Scientist: How does a small helical binder grip a site that mixes greasy side chains, polar loop backbone and charged groups? The target is tryptophan synthase subunit alpha from Providencia, and the minibinder has 91 residues.

Target sequence: MKITYRHEENQDIIELAYTILEKDNLRYALESVTRKADVEIKTYGFIFKRTIIIGQPDQIQIAGKALARRYSH

Starting binder: SPELARREREVEQMRRDIKDDLERFPRLLRRAGLSRSQRRRWKRLLVEAFDDLVAGISRRLSGARAARHAGRIEAARQGIAAAIRLIDAMD

Modelled complex:
């Protein structure tokens, strides 16, 4: 899974690039993000998926920490 | 209506994603040494992905508009079946 982070003028973005093999594990992590941060989540793709997490910088920082905790521990 | 136009664009994006992925998938398989359990998992997930496609179109469009995509759904079904056959041919 590839994770990228971008600053844009009015919002920050986390992009996750992954395959359907990673879908179930990522679903749990994204549920944690949704509980902890006020962000918009959009998912694209069929076999090769991309998930875009969009929000204000402070909320994206919370989201990034939630993702890191899930995949680090 | 603007809402209907948005739904059609979303379905068209889903179509492009399917086409692109089914073109890339044989290369992914040739690069990976898949175990028997990984092959079974890929097959299940490919079937799930097709079911998700059908559900996604049905949620966004109905009636004649949904019917216009029947050929694309059949093409996706055949592409998934071909991918499964490729997995079954691996040792």

Colleague: It has to cover nonpolar surface without leaving buried polar groups unpaired. Every structure and outcome here comes from comparing computed models, and none is measured.

Scientist: Should I expect L28W, in the binder's first helix, to leave binding intact or change it?

Colleague: Change it for the better, by prediction. Like the leucine, Trp28 rests against target Phe48, and its broad ring may cover that residue more fully. Elsewhere, binder Trp42 gains contact with target Thr19, while binder Glu48 loses its salt bridge to target Lys23. This variant becomes the parent sequence.

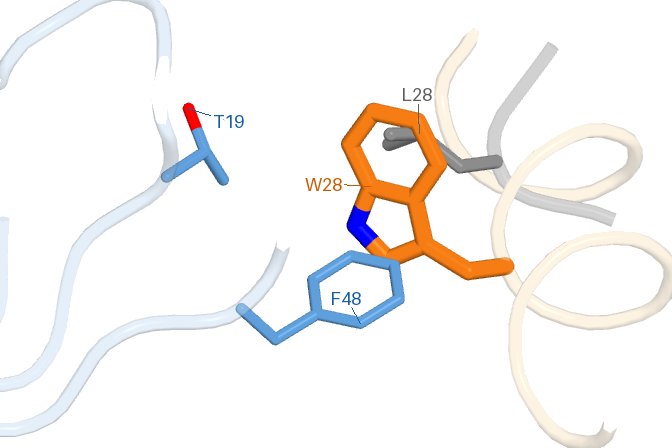
L28W with target Thr19 and Phe48, showing the old side chain in gray, the new one in orange and target residues in blue. Here and below, any dashes link polar atoms that lie close in one sampled model; a bond that most other predictions lack is treated as absent in the text.

Scientist: Does A81E make the binder stickier?

Colleague: No, it is predicted to be about equally sticky. Neither alanine nor glutamate at this third-helix position keeps a steady contact with the target. The parent sequence stays.

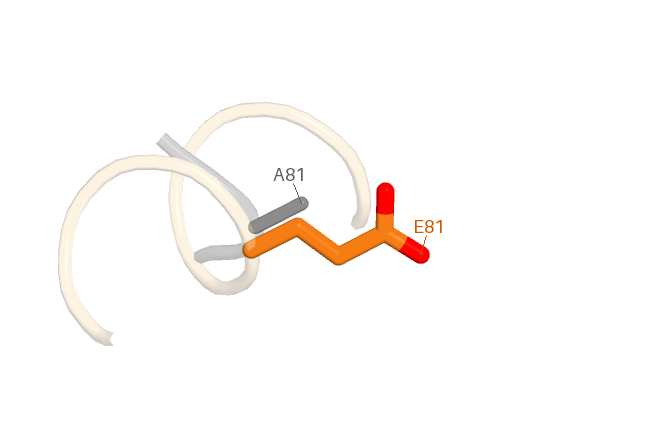
A81E, with no target residue close enough to draw.

Scientist: Does A49F, in the second helix, strengthen binding?

Colleague: No, predicted binding gets far weaker. Binder Ala49 sits against target Phe46, and with phenylalanine there the complex cannot be placed reliably. A rigid ring may not fit where the methyl group does, though there are no dependable new contacts to confirm that.

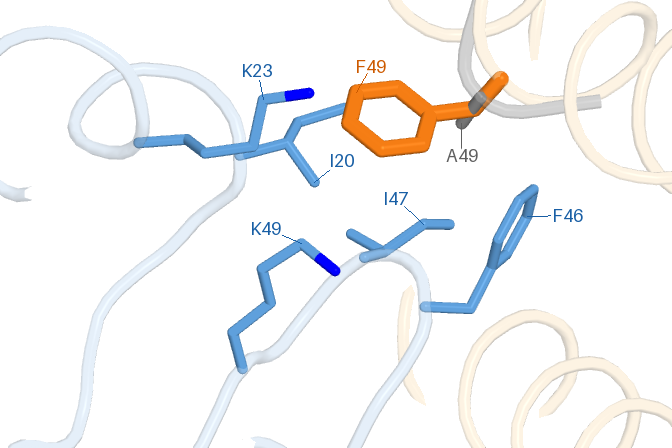
A49F with target Ile20, Lys23, Phe46, Ile47 and Lys49.

Scientist: What is the impact of F25I on binding strength?

Colleague: Computed binding strength decreases. In the first helix, Phe25 touches target Ile47, while Ile25 touches both Ile47 and Phe48. Binder Trp28 and Leu53 gain contacts, but binder Asp21 and Ile80 stop packing against target Phe46. The branched side chain may seat the helices less well than the flat ring, so Phe25 stays.

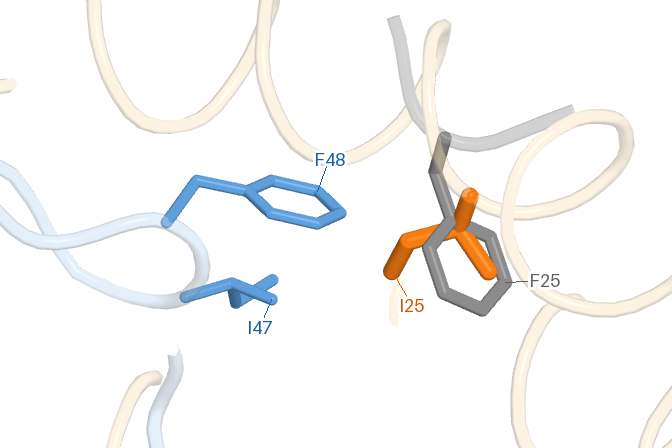
F25I with target Ile47 and Phe48.

Scientist: In deciding what to keep, should I expect the I18A variant to bind worse than the parent sequence?

Colleague: No, it is predicted to bind far better. This first-helix position touches target Phe46 with either side chain, and after the swap binder Leu53 reaches that ring too. Trimming the isoleucine plausibly lets Phe46 settle between the helices. Ala18 joins Trp28 in the parent sequence.

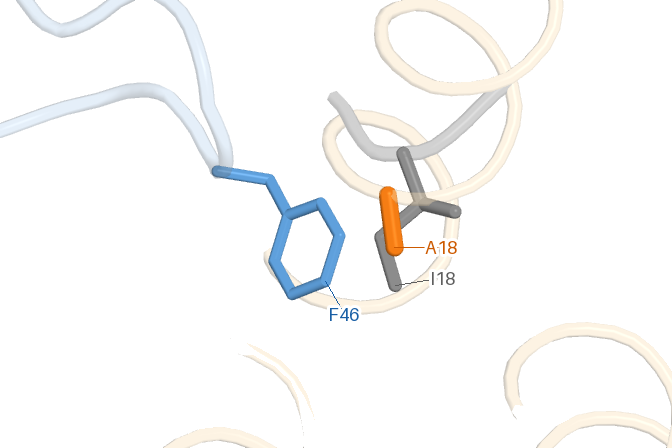
I18A with target Phe46.

Scientist: Would A49K leave binding intact, or change it?

Colleague: Leave it intact, the model suggests. The lysine keeps alanine's contact with target Phe46 and adds Ile20 and Ile47, but lies near the target's own positive Lys49. Binder Trp28 and Gln38 gain contacts, while binder Asp52 loses its salt bridge to target Lys23 and binder Leu53 leaves the Phe46 ring. Gains and losses may cancel. Lysine can perhaps bend where phenylalanine cannot, although those two swaps have different parents. Ala49 stays.

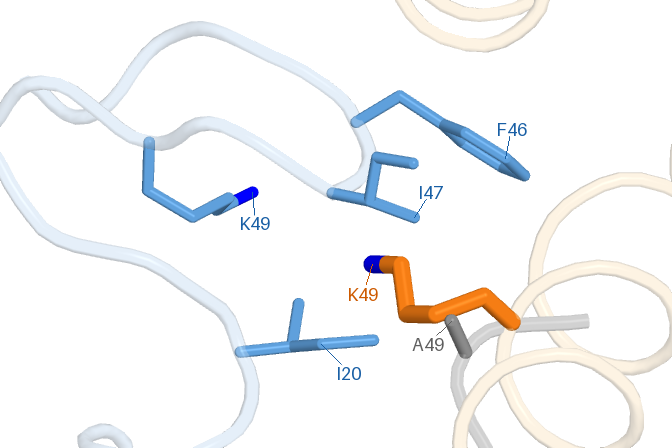
A49K with target Ile20, Phe46, Ile47 and Lys49.

Scientist: Does L53M make the binder stickier?

Colleague: No, about equally sticky in the prediction. Methionine preserves this second-helix contact with target Phe46, as suits a similarly sized nonpolar side chain, and binder Ala49 picks up target Ile20. The parent sequence keeps leucine.

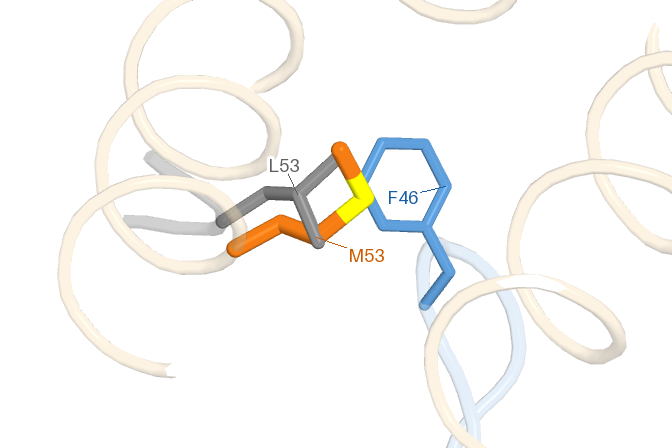
L53M with target Phe46.

Scientist: Does L46Y strengthen binding?

Colleague: No, modelled binding gets far weaker. Binder Leu46, in the second helix, lies against target Ile47, and tyrosine touches both that residue and target Phe46. The contacts alone don't explain the drop. The larger ring or its hydroxyl may be hard to accommodate in this greasy spot.

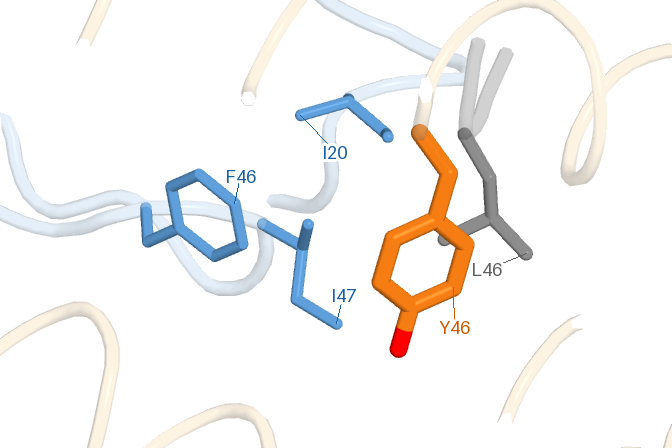
L46Y with target Ile20, Phe46 and Ile47.

Scientist: How does R6E affect binding strength?

Colleague: Predicted strength is essentially unaffected. This position lies early in the first helix, where neither residue steadily touches the target, which probably explains why reversing the charge matters so little.

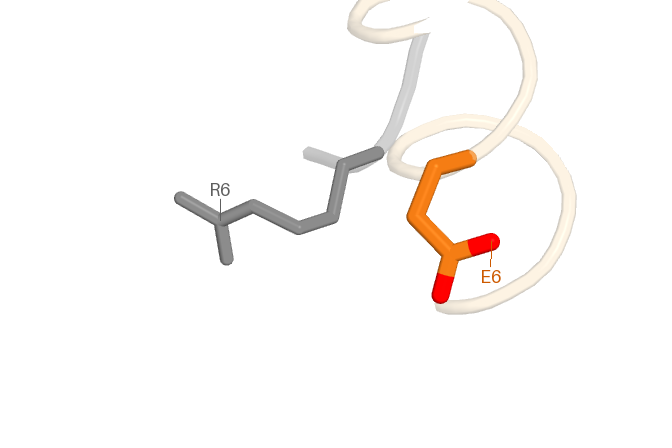
R6E, with no target residue near enough to show.

Scientist: Should the D21P variant bind worse than the parent sequence?

Colleague: Yes, far worse by prediction. From the first helix, binder Asp21 hydrogen-bonds to the backbone of target Phe46, Ile47 and Phe48. Proline still touches the first two but makes none of those bonds, and it tends to distort helices, so both effects may contribute. Binder Leu22 also loses target Phe46. Binder Asp20 picks up a bond to the target's Phe48 backbone, apparently too little to compensate.

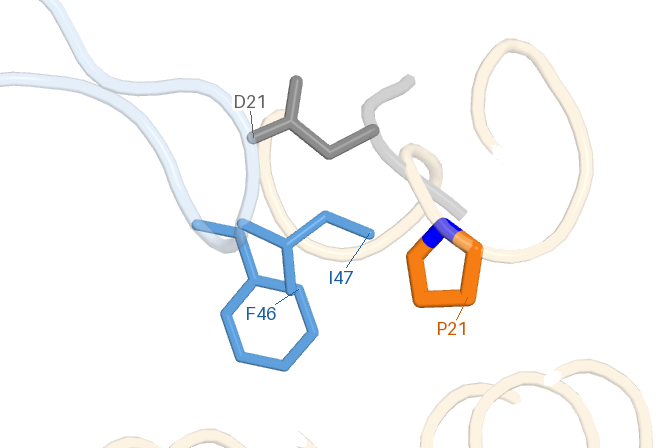
D21P with target Phe46 and Ile47, the old binder laid onto the new pose.

Scientist: Should I expect L53R to change binding?

Colleague: Yes, for the worse, according to the model. Arginine keeps leucine's contact with target Phe46 and adds a hydrogen bond to the backbone of target Gly45, but brings a positive charge near target Lys49. Since neutral methionine is tolerated here, that charge is a likely cause.

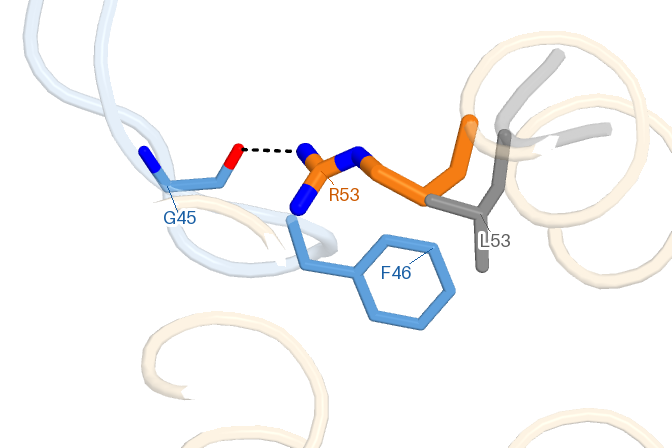
L53R with target Gly45 and Phe46.

Scientist: Does L45S make the binder stickier?

Colleague: No, it is expected to be about as sticky. In the second helix, Leu45 touches target Ile20 and Leu21, whereas serine reaches only Ile20. New contacts from binder Leu22 to target Ile47 and binder Phe25 to target Phe48 may offset the loss. The swap is not carried forward.

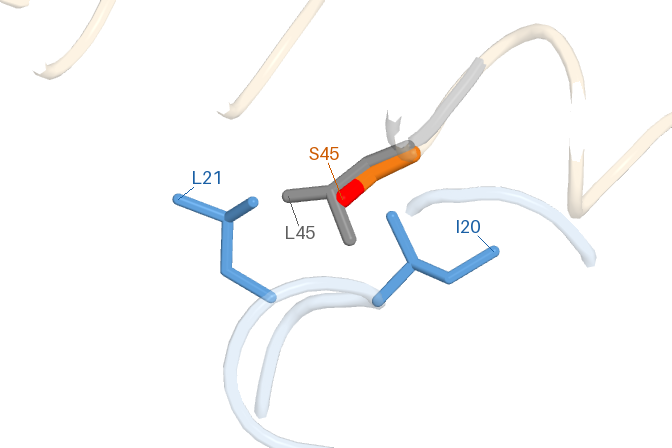
L45S with target Ile20 and Leu21.

Scientist: Does R24E strengthen binding?

Colleague: No, computed binding stays about the same. Arginine and glutamate both lean on target Phe48 from the first helix, suggesting that this contact relies on their carbon chains more than their charge. Binder Arg24 stays.

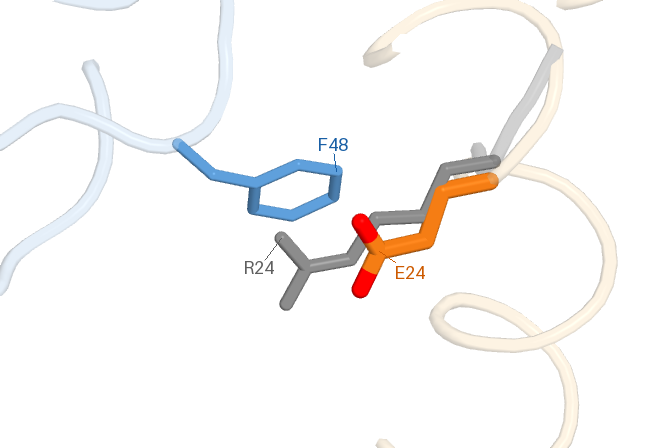
R24E with target Phe48.

Scientist: What does W42L do to binding strength?

Colleague: Predicted binding strength increases. In the second helix, Trp42 touches target Thr19, Ile20 and Ile47, while leucine touches target Ile20 and Leu21. Binder Trp28 now reaches target Thr19, and target Leu21 gains both a contact from binder loop residue Leu34 and a backbone hydrogen bond from binder Arg41. The smaller side chain may let these neighbors close in. Leu42 enters the parent sequence.

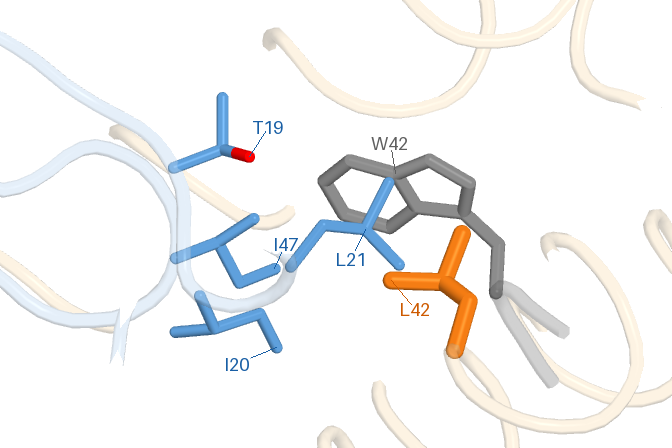
W42L with target Thr19, Ile20, Leu21 and Ile47.

Scientist: Should the L42F variant bind worse than this parent?

Colleague: No, about the same, by prediction. Phenylalanine keeps target Ile20 and Leu21 and adds Ile47, which binder Leu22 also reaches, but binder Leu34 loses target Leu21. A ring smaller than tryptophan's seems acceptable here. Leucine stays.

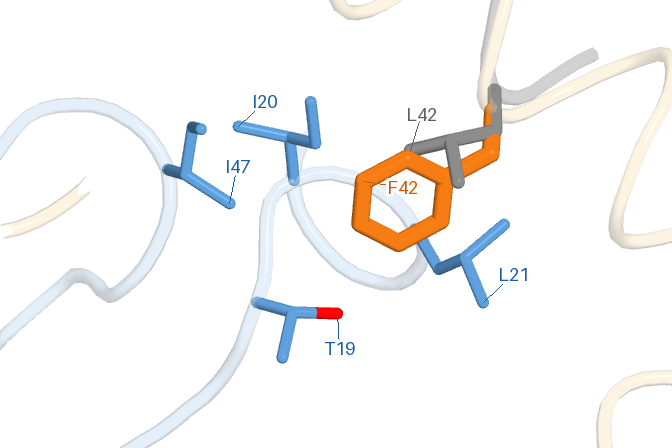
L42F with target Thr19, Ile20, Leu21 and Ile47.

Scientist: Would D17Q leave binding intact, or change it?

Colleague: Leave it intact, in the model. Glutamine loses aspartate's packing against target Gly45 but keeps the hydrogen bond to its backbone, so this first-helix position seems not to need a negative charge. The parent sequence is unchanged.

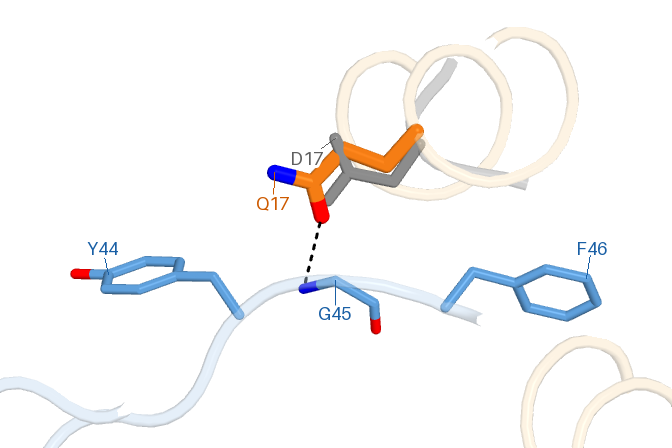
D17Q with target Tyr44, Gly45 and Phe46.

Scientist: Which variant is best overall?

Colleague: The one combining L28W, I18A and W42L. It is predicted to bind far better than the starting design, and its interface is modelled with confidence.

Its sequence: SPELARREREVEQMRRDAKDDLERFPRWLRRAGLSRSQRRRLKRLLVEAFDDLVAGISRRLSGARAARHAGRIEAARQGIAAAIRLIDAMD

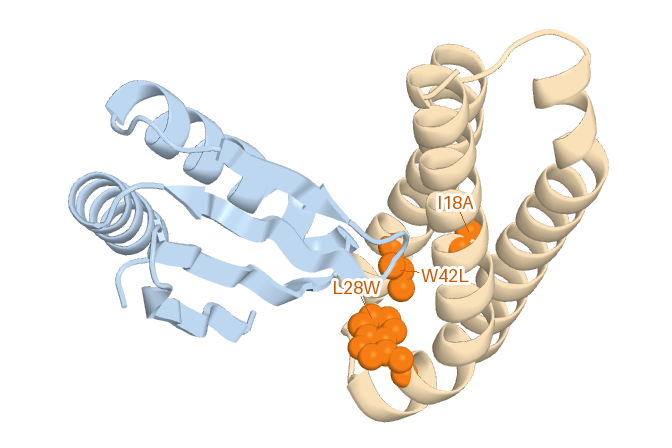
The whole final complex, with the target pale blue, the binder pale orange and side chains that differ from the start as orange spheres.

Scientist: So what does this target want from a binder?

Colleague: The predictions favor a polar anchor surrounded by well-fitted nonpolar side chains. Binder Asp21 bonds to the target's loop backbone from Phe46 to Phe48. Around it, the target's Phe46 suits a small Ala18 and leucine or methionine at binder position 53, its Ile47 suits binder Phe25 and Leu46, and its Phe48 suits the broad ring of binder Trp28.

Against Ile20 and Leu21 on the target's helix, they favor leucine or phenylalanine over tryptophan at binder position 42. The final model also pairs binder Arg41 with target Asp24, and binder Glu48 and Asp52 with target Lys23, though no swap tests those salt bridges directly.

On the binder, the predictions argue against proline at 21, phenylalanine at 49, tyrosine at 46 and, less strongly, isoleucine at 25 or arginine at 53. A side chain that touches more target residues is not necessarily favored, and a smaller one can do better, perhaps by letting its neighbors reach the target.